# Nanobody substitutions against UPF0434 protein KJ682_01630

The target is the bacterial UPF0434 protein KJ682_01630.

Target sequence: MLDPKLLEILACPACRQPVTPDEAHAWLYCRKCAVRYRVEDGIPIMLVEEAEKWDPAREQAGPGTQDREQG

Starting nanobody, numbered sequentially along the chain: EVQLVESGGGLVQPGGSLRLSCAASGSISSDGYMAWYRQAPGKGRELVAGIDSDGDAYYADSVKGRFTISRDNAKNTLYLQMNSLRPEDTAVYYCAFLVIDEETYSLLAYWGQGTLVTVSS

Structure prediction before any mutation:
């Protein structure tokens, strides 16, 4: 679980836009860059070289999701 | 560059108290966030309490009302007062200093070595 105060200051290191956590606080997503950053041992790994590509349409592969982010 | 040294861990009975200290040295950023994390055997590391440079504190639900985080900026020292300790508080407790690198926007994390807290009857 990440401290809300820490979440407020975090930004995507590539584009500097706000990032969005998932429910488990395991990943931080940047929709603009279509990447995600892992949270490891309670610490966000906010490094451009550690970004994983993330397909917003693939996030919708979980049936039953009521809202989805459009990319 | 930033070095963190924890102390104050030990063995205590349920209901007891301990005070952890974390001395920070080296190149300290003015806007750093400090926190205590803990890792129980076989589990991931979790946030216990955090405190920003203004002294605003955050606590995990599992420790609210029992633990108090504080920070002495003149001594660059972080404290965790742990009261009403329970067996489930048994873990290695880590001090952390987190700061945003203004050039790269990366989050830099510095960790201490950890101090063991054992709560056992």
């Amino acid at each position: 679980m990440l401290d809300p105060k820490l979440l407020e200051i975090l930004a995507c290191p590539a584009c500097r836009q706000p990032v969005t956590p998932d429910e488990a606080h395991a990943w931080l997503y940047c929709r603009k860059c279509a990447v995600r950053y892992r949270v490891e041992d309670g610490i966000p790994i906010m490094l451009v070289e550690e970004a994983e590509k993330w397909d917003p349409a693939r996030e919708q592969a979980g049936p039953g999701t009521q809202d989805r982010e459009q990319g | 560059e930033v070095q963190l040294v924890e102390s104050g861990g030990g063995l205590v009975q349920p209901g007891g108290s301990l005070r952890l200290s974390c001395a920070a040295s080296g190149s300290i950023s003015s806007d750093g966030y400090m926190a205590w994390y803990r890792q129980a055997p076989g589990k991931g590391r979790e946030l216990v309490a955090g405190i920003d440079s203004d002294g605003d504190a955050y606590y995990a639900d599992s420790v609210k009302g029992r633990f108090t985080i504080s920070r002495d900026n003149a001594k660059n020292t972080l404290y965790l007062q742990m009261n009403s300790l329970r067996p489930e508080d048994t873990a290695v407790y880590y001090c952390a200093f987190l700061v945003i690198d203004e050039e790269t926007y990366s989050l830099l994390a510095y960790w201490g070595q950890g101090t063991l807290v054992t709560v056992s009857s």

All structures and outcomes here are computed predictions, with no experimental measurement behind them.

## 1. Y33D/Y58W/T104I/L107I

Y33D/Y58W/T104I/L107I ranks worse than the starting design, which serves as the baseline. Originally, binder Tyr33 hydrogen-bonds to target Asp3, and binder Leu107 rests against target Leu10, Pro44 and Met46. An aspartate at 33 could repel Asp3, but the variant cannot be placed reliably and no single substitution can be blamed.

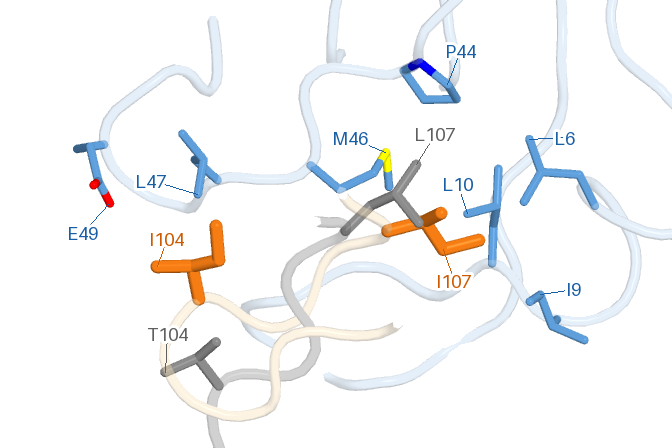
L107I and T104I are overlaid on the baseline pose near target Leu10, Pro44 and Met46, with old side chains gray, new ones orange and target residues blue. Only one of the repeated predictions is pictured each time, with dashes for its possible hydrogen bonds; the discussion ignores those that don't recur across predictions.

## 2. Y33R/Y58H/L98I/I100Y

Y33R/Y58H/L98I/I100Y is predicted to weaken binding. It replaces both binder tyrosines lying against target Asp3 and reshapes binder Leu98, which meets target Leu6 and Ile43. Without a dependable model of the new complex, the cause stays open.

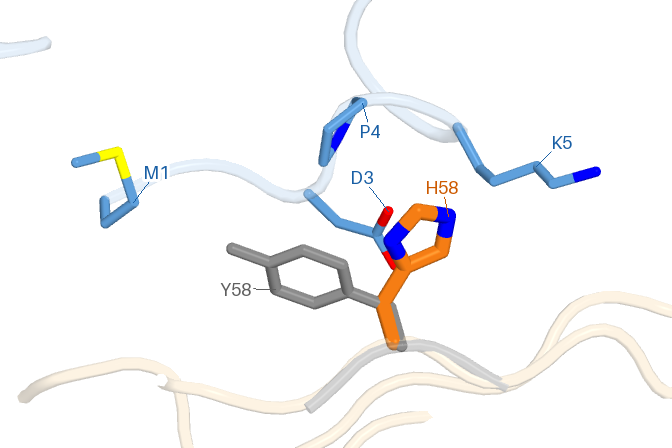
Y58H is overlaid on the baseline pose beside target Asp3, Pro4 and Lys5.

## 3. D54G

D54G leaves the ranking about the same and is not kept. Neither residue at this CDR2 position makes a lasting target contact, which may explain the tolerance. Elsewhere, binder Leu47 loses contact with target Asp3 at no evident cost.

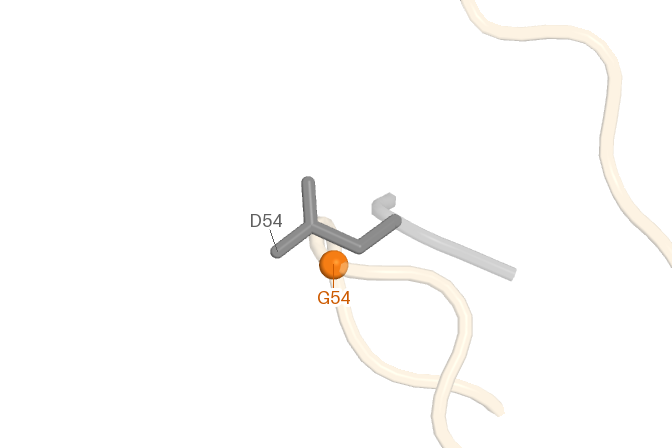
D54G is shown with no target residue near enough to draw.

## 4. L107F

L107F is expected to reduce affinity. The CDR3 leucine sits in a hydrophobic patch formed by target Leu10, Pro44 and Met46, whereas the phenylalanine variant has no well-defined placement. Both side chains are nonpolar, so the ring's size or shape is the likely problem.

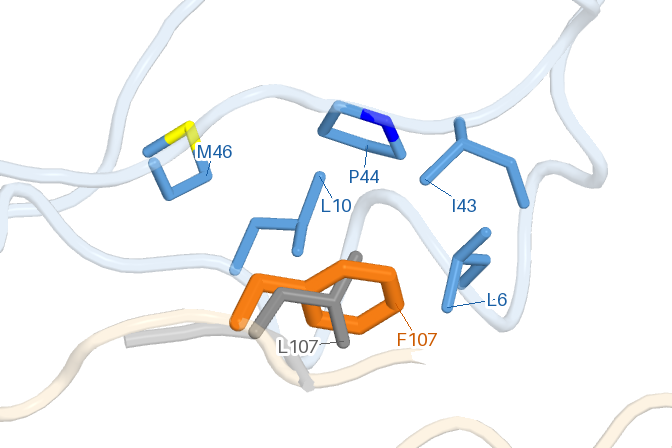
L107F is shown with target Leu10, Pro44 and Met46.

## 5. D52E/D54G/Y105N/S106N

D52E/D54G/Y105N/S106N ranks better and becomes the baseline. Binder Glu52 lies against target Lys5, which the shorter aspartate only grazes. In CDR3, Asn105 keeps the contact with target Arg16 and adds Pro13. Binder Asn106 meets target Leu47 and hydrogen-bonds to the target backbone at Val48, where serine uses Met46. Any of these changes could contribute.

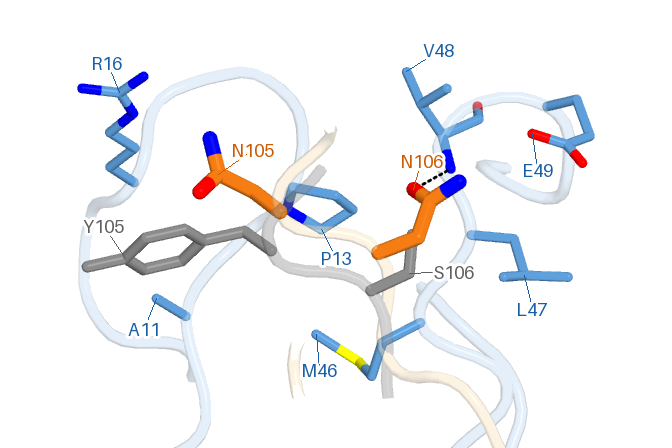
S106N and Y105N appear with target Pro13, Arg16, Leu47 and Val48.

## 6. Y33T/D56L/Y58H/I100V

Y33T/D56L/Y58H/I100V is predicted to impair binding severely. Baseline Tyr33 hydrogen-bonds to target Asp3 and also touches target Leu6, while binder Asp56 and Ile100 make only glancing contacts. Threonine may be too short to replace the tyrosine, though the variant yields no trustworthy complex to check this against.

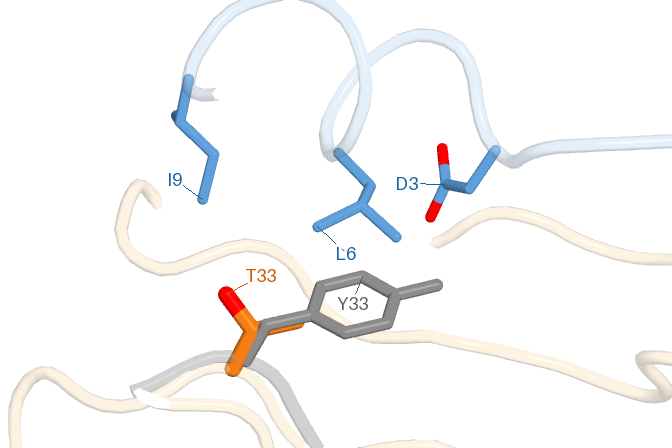
Y33T is overlaid on the baseline pose near target Asp3, Leu6 and Ile9.

## 7. A109V

A109V is expected to enhance affinity and is carried forward. Alanine at this CDR3 position makes no consistent contact, but valine reaches target Ile43. Its two extra methyl groups plausibly extend the hydrophobic cluster that binder Leu98 and Trp111 form around that residue. The gain comes despite a lost contact between binder Leu47 and target Asp3.

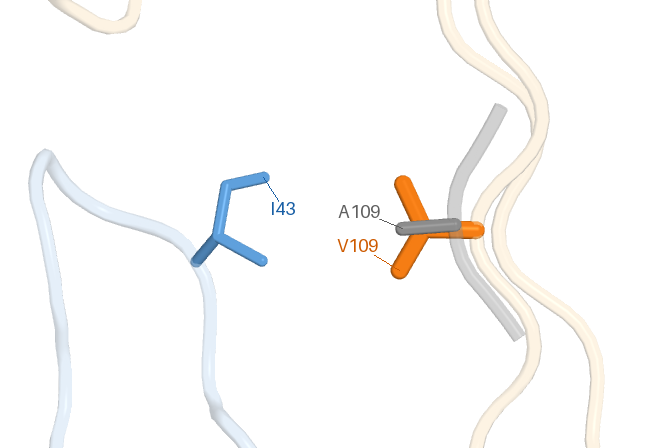
A109V is shown beside target Ile43.

## 8. D56E/Y58F/T104L/N106R

With D56E/Y58F/T104L/N106R, the design ranks far worse. In the baseline, binder Asp56 forms a salt bridge with target Lys5, and binder Asn106 bonds to the backbone of target Val48. Longer side chains might upset either interaction, but the new binding geometry is too uncertain to tell.

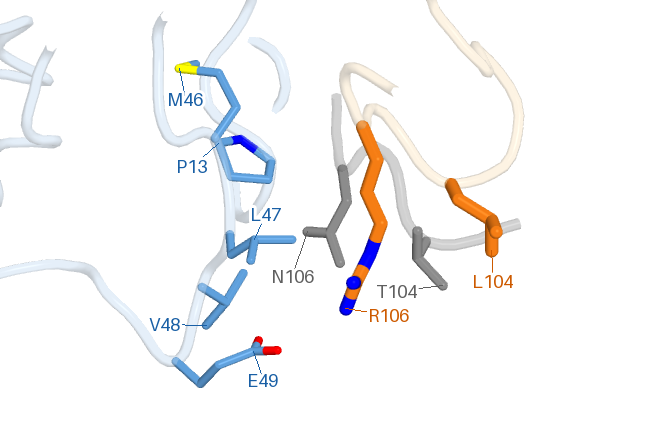
N106R and T104L appear with target Pro13, Leu47 and Val48.

## 9. Y58D/I100L/N105Y/N106E

Predicted binding is essentially unchanged by Y58D/I100L/N105Y/N106E, so the baseline stays. Binder Asp58 gains a salt bridge to target Lys5, but gives up target Pro4 and sits near the negative Asp3. Binder Glu106 keeps the bond to target Val48 while approaching another like charge, target Glu49. Attraction and repulsion may roughly cancel.

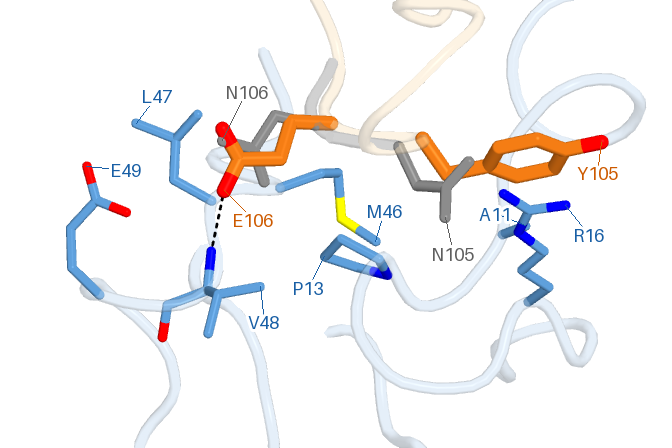
N106E and N105Y appear with target Pro13, Arg16, Val48 and Glu49.

## 10. Y58Q

Y58Q is predicted to weaken binding. The CDR2 tyrosine lies against target Asp3 and Pro4, whereas glutamine touches Asp3 and Lys5. Aromatic rings pack well against proline, and glutamine seems to lose that benefit without a salt bridge to compensate.

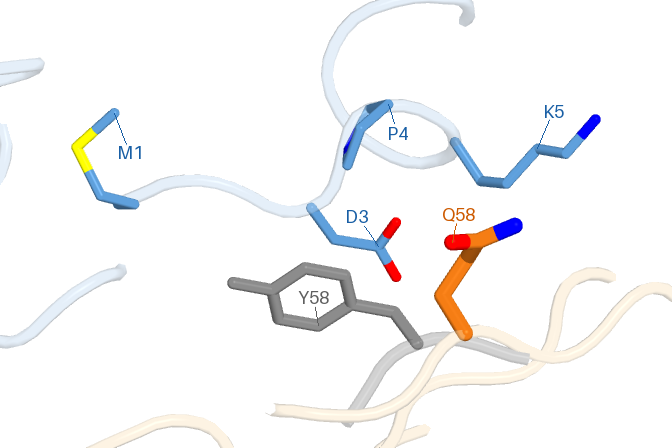
Y58Q is shown with target Asp3, Pro4 and Lys5.

## 11. E52N/Y58H/N105Y/N106G

E52N/Y58H/N105Y/N106G is predicted to strengthen binding and becomes the baseline. Binder His58 keeps a ring against target Asp3 and Pro4. Binder Tyr105 retains the contacts with target Pro13 and Arg16 and adds a hydrogen bond to the arginine.

Meanwhile, binder Asn52 and Gly106 only brush the target, and both the bond to target Val48 and binder Asp56's salt bridge to target Lys5 disappear. Those interactions seem dispensable, but the contacts do not clearly explain the net gain.

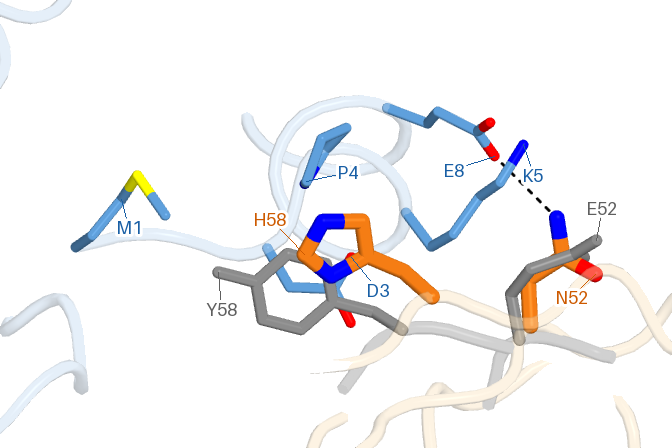
Y58H and E52N appear with target Asp3, Pro4, Lys5 and Glu8.

## 12. Y105H

Y105H ranks about level with the baseline and is not adopted. Histidine still lies against target Pro13 and Arg16 but lacks the hydrogen bond, suggesting that this bond adds little.

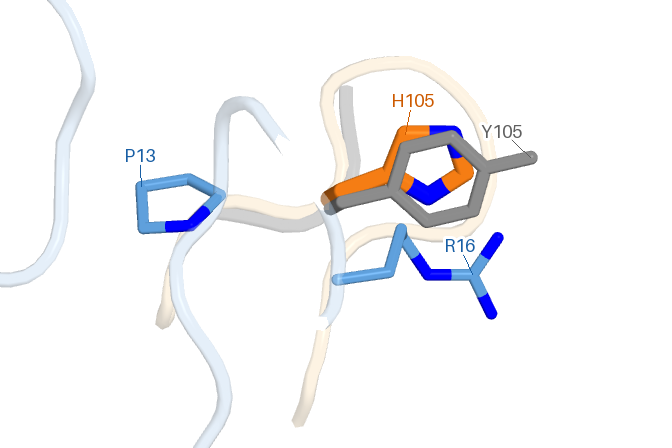
Y105H is shown beside target Pro13 and Arg16.

## 13. H58I

H58I is expected to reduce affinity sharply. It removes the ring resting on target Asp3 and Pro4, and the nanobody no longer settles into a clear position. A beta-branched aliphatic side chain probably fits poorly here, at the start of the target's helix.

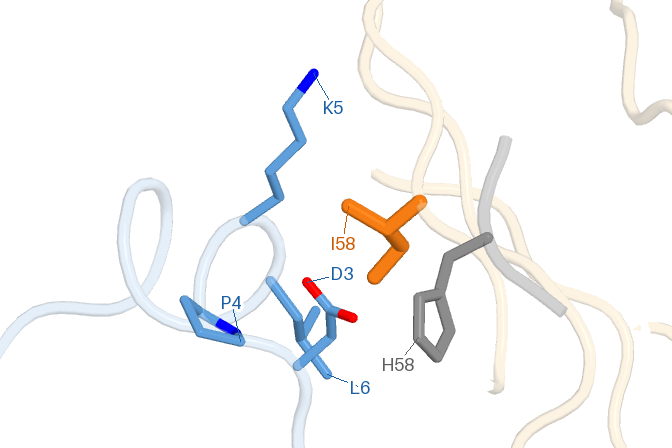
H58I is shown with target Asp3, Pro4, Lys5 and Leu6.

## 14. V109A

The reversion V109A ranks worse, so valine stays. Alanine only skims target Ile43, where valine makes a steady contact. This mirrors step 7 and supports the value of covering that nonpolar side chain.

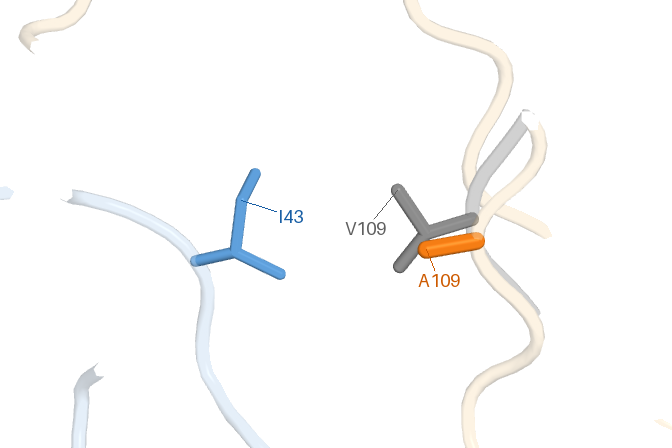
V109A is shown beside target Ile43.

## 15. Y33K/A57D/H58Y/G106A

Y33K/A57D/H58Y/G106A is predicted to weaken binding greatly. Baseline Tyr33 spans target Asp3, Lys5 and Leu6. Lysine could in principle pair with Asp3, but it lacks the ring and might be repelled by Lys5. With four substitutions and no reliable complex, this remains conjecture.

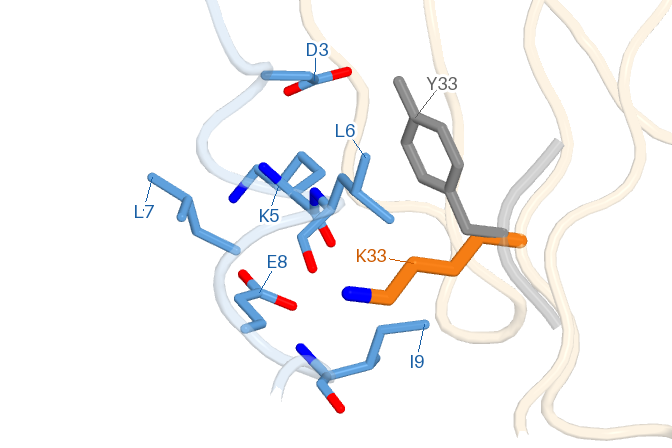
Y33K is overlaid on the baseline pose near target Asp3, Lys5 and Leu6.

## 16. N52G/H58Y/L98M/I100T

N52G/H58Y/L98M/I100T ranks far worse. Binder Leu98 bridges target Leu6 and Ile43, but methionine keeps only Leu6, and binder Leu47 loses target Asp3. A new hydrogen bond from binder Thr100 to the backbone of target Ile9 does not rescue the design, nor does binder Asp56's restored salt bridge to target Lys5. Lost hydrophobic packing may outweigh these polar gains, although no substitution is isolated.

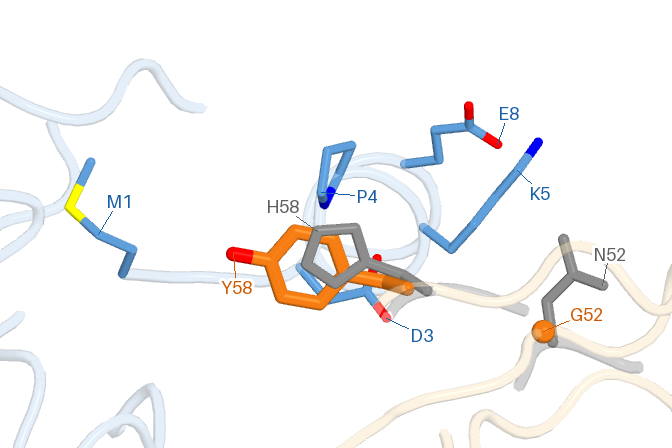
H58Y and N52G appear with target Asp3, Pro4, Lys5 and Glu8.

## 17. L107I

L107I is predicted to impair binding severely. The leucine contacts target Leu10, Pro44 and Met46, and its backbone hydrogen-bonds to that of Met46. With isoleucine, no convincing bound arrangement emerges. Moving the branch next to the backbone may disturb both the packing and this bond.

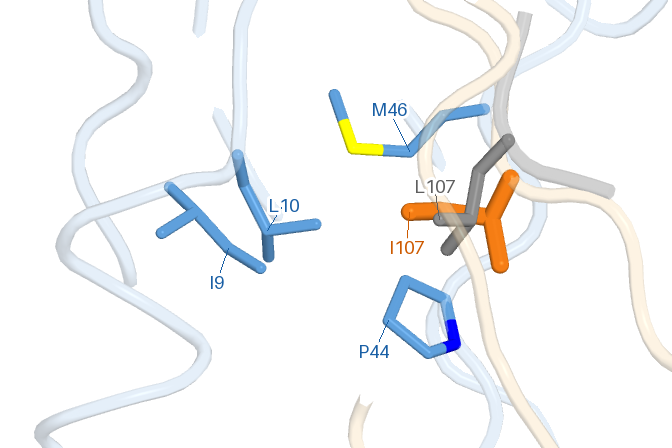
L107I is shown with target Ile9, Leu10, Pro44 and Met46.

## Final design

The best design is the baseline from step 11, which carries D52N/D54G/Y58H/S106G/A109V relative to the start. It ranks far better than the starting nanobody, and its interface is predicted with moderate confidence.

Final sequence: EVQLVESGGGLVQPGGSLRLSCAASGSISSDGYMAWYRQAPGKGRELVAGINSGGDAHYADSVKGRFTISRDNAKNTLYLQMNSLRPEDTAVYYCAFLVIDEETYGLLVYWGQGTLVTVSS

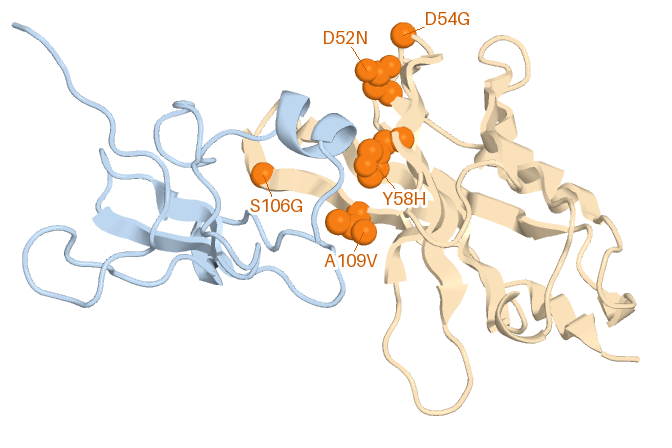
The final complex has the target in pale blue and the binder in pale orange, with side chains that differ from the start as orange spheres.

## What the predictions favor

The predictions favor closely fitted hydrophobic side chains against the target's Ile43–Met46 loop and nearby Leu6 and Leu10. Binder position 107 prefers leucine to either phenylalanine or isoleucine. Valine is better than alanine at 109, where it joins binder Leu98 and Trp111 around target Ile43. Framework Tyr37 hydrogen-bonds to the backbone of target Gly42 and framework Arg45 meets target Asp41, though neither is varied here.

Around target Asp3 and Pro4, flat rings are favored: histidine or tyrosine at binder position 58, and probably the hydrogen-bonding tyrosine at 33. Every variant lacking Tyr33 ranks worse, but each carries other substitutions too. At binder position 105, tyrosine and histidine serve about equally against target Pro13 and Arg16.

The predictions argue against reshaping binder Leu107, shrinking Val109, or placing glutamine or isoleucine at 58. More tentatively, they discourage giving up nonpolar packing in exchange for an extra hydrogen bond or salt bridge.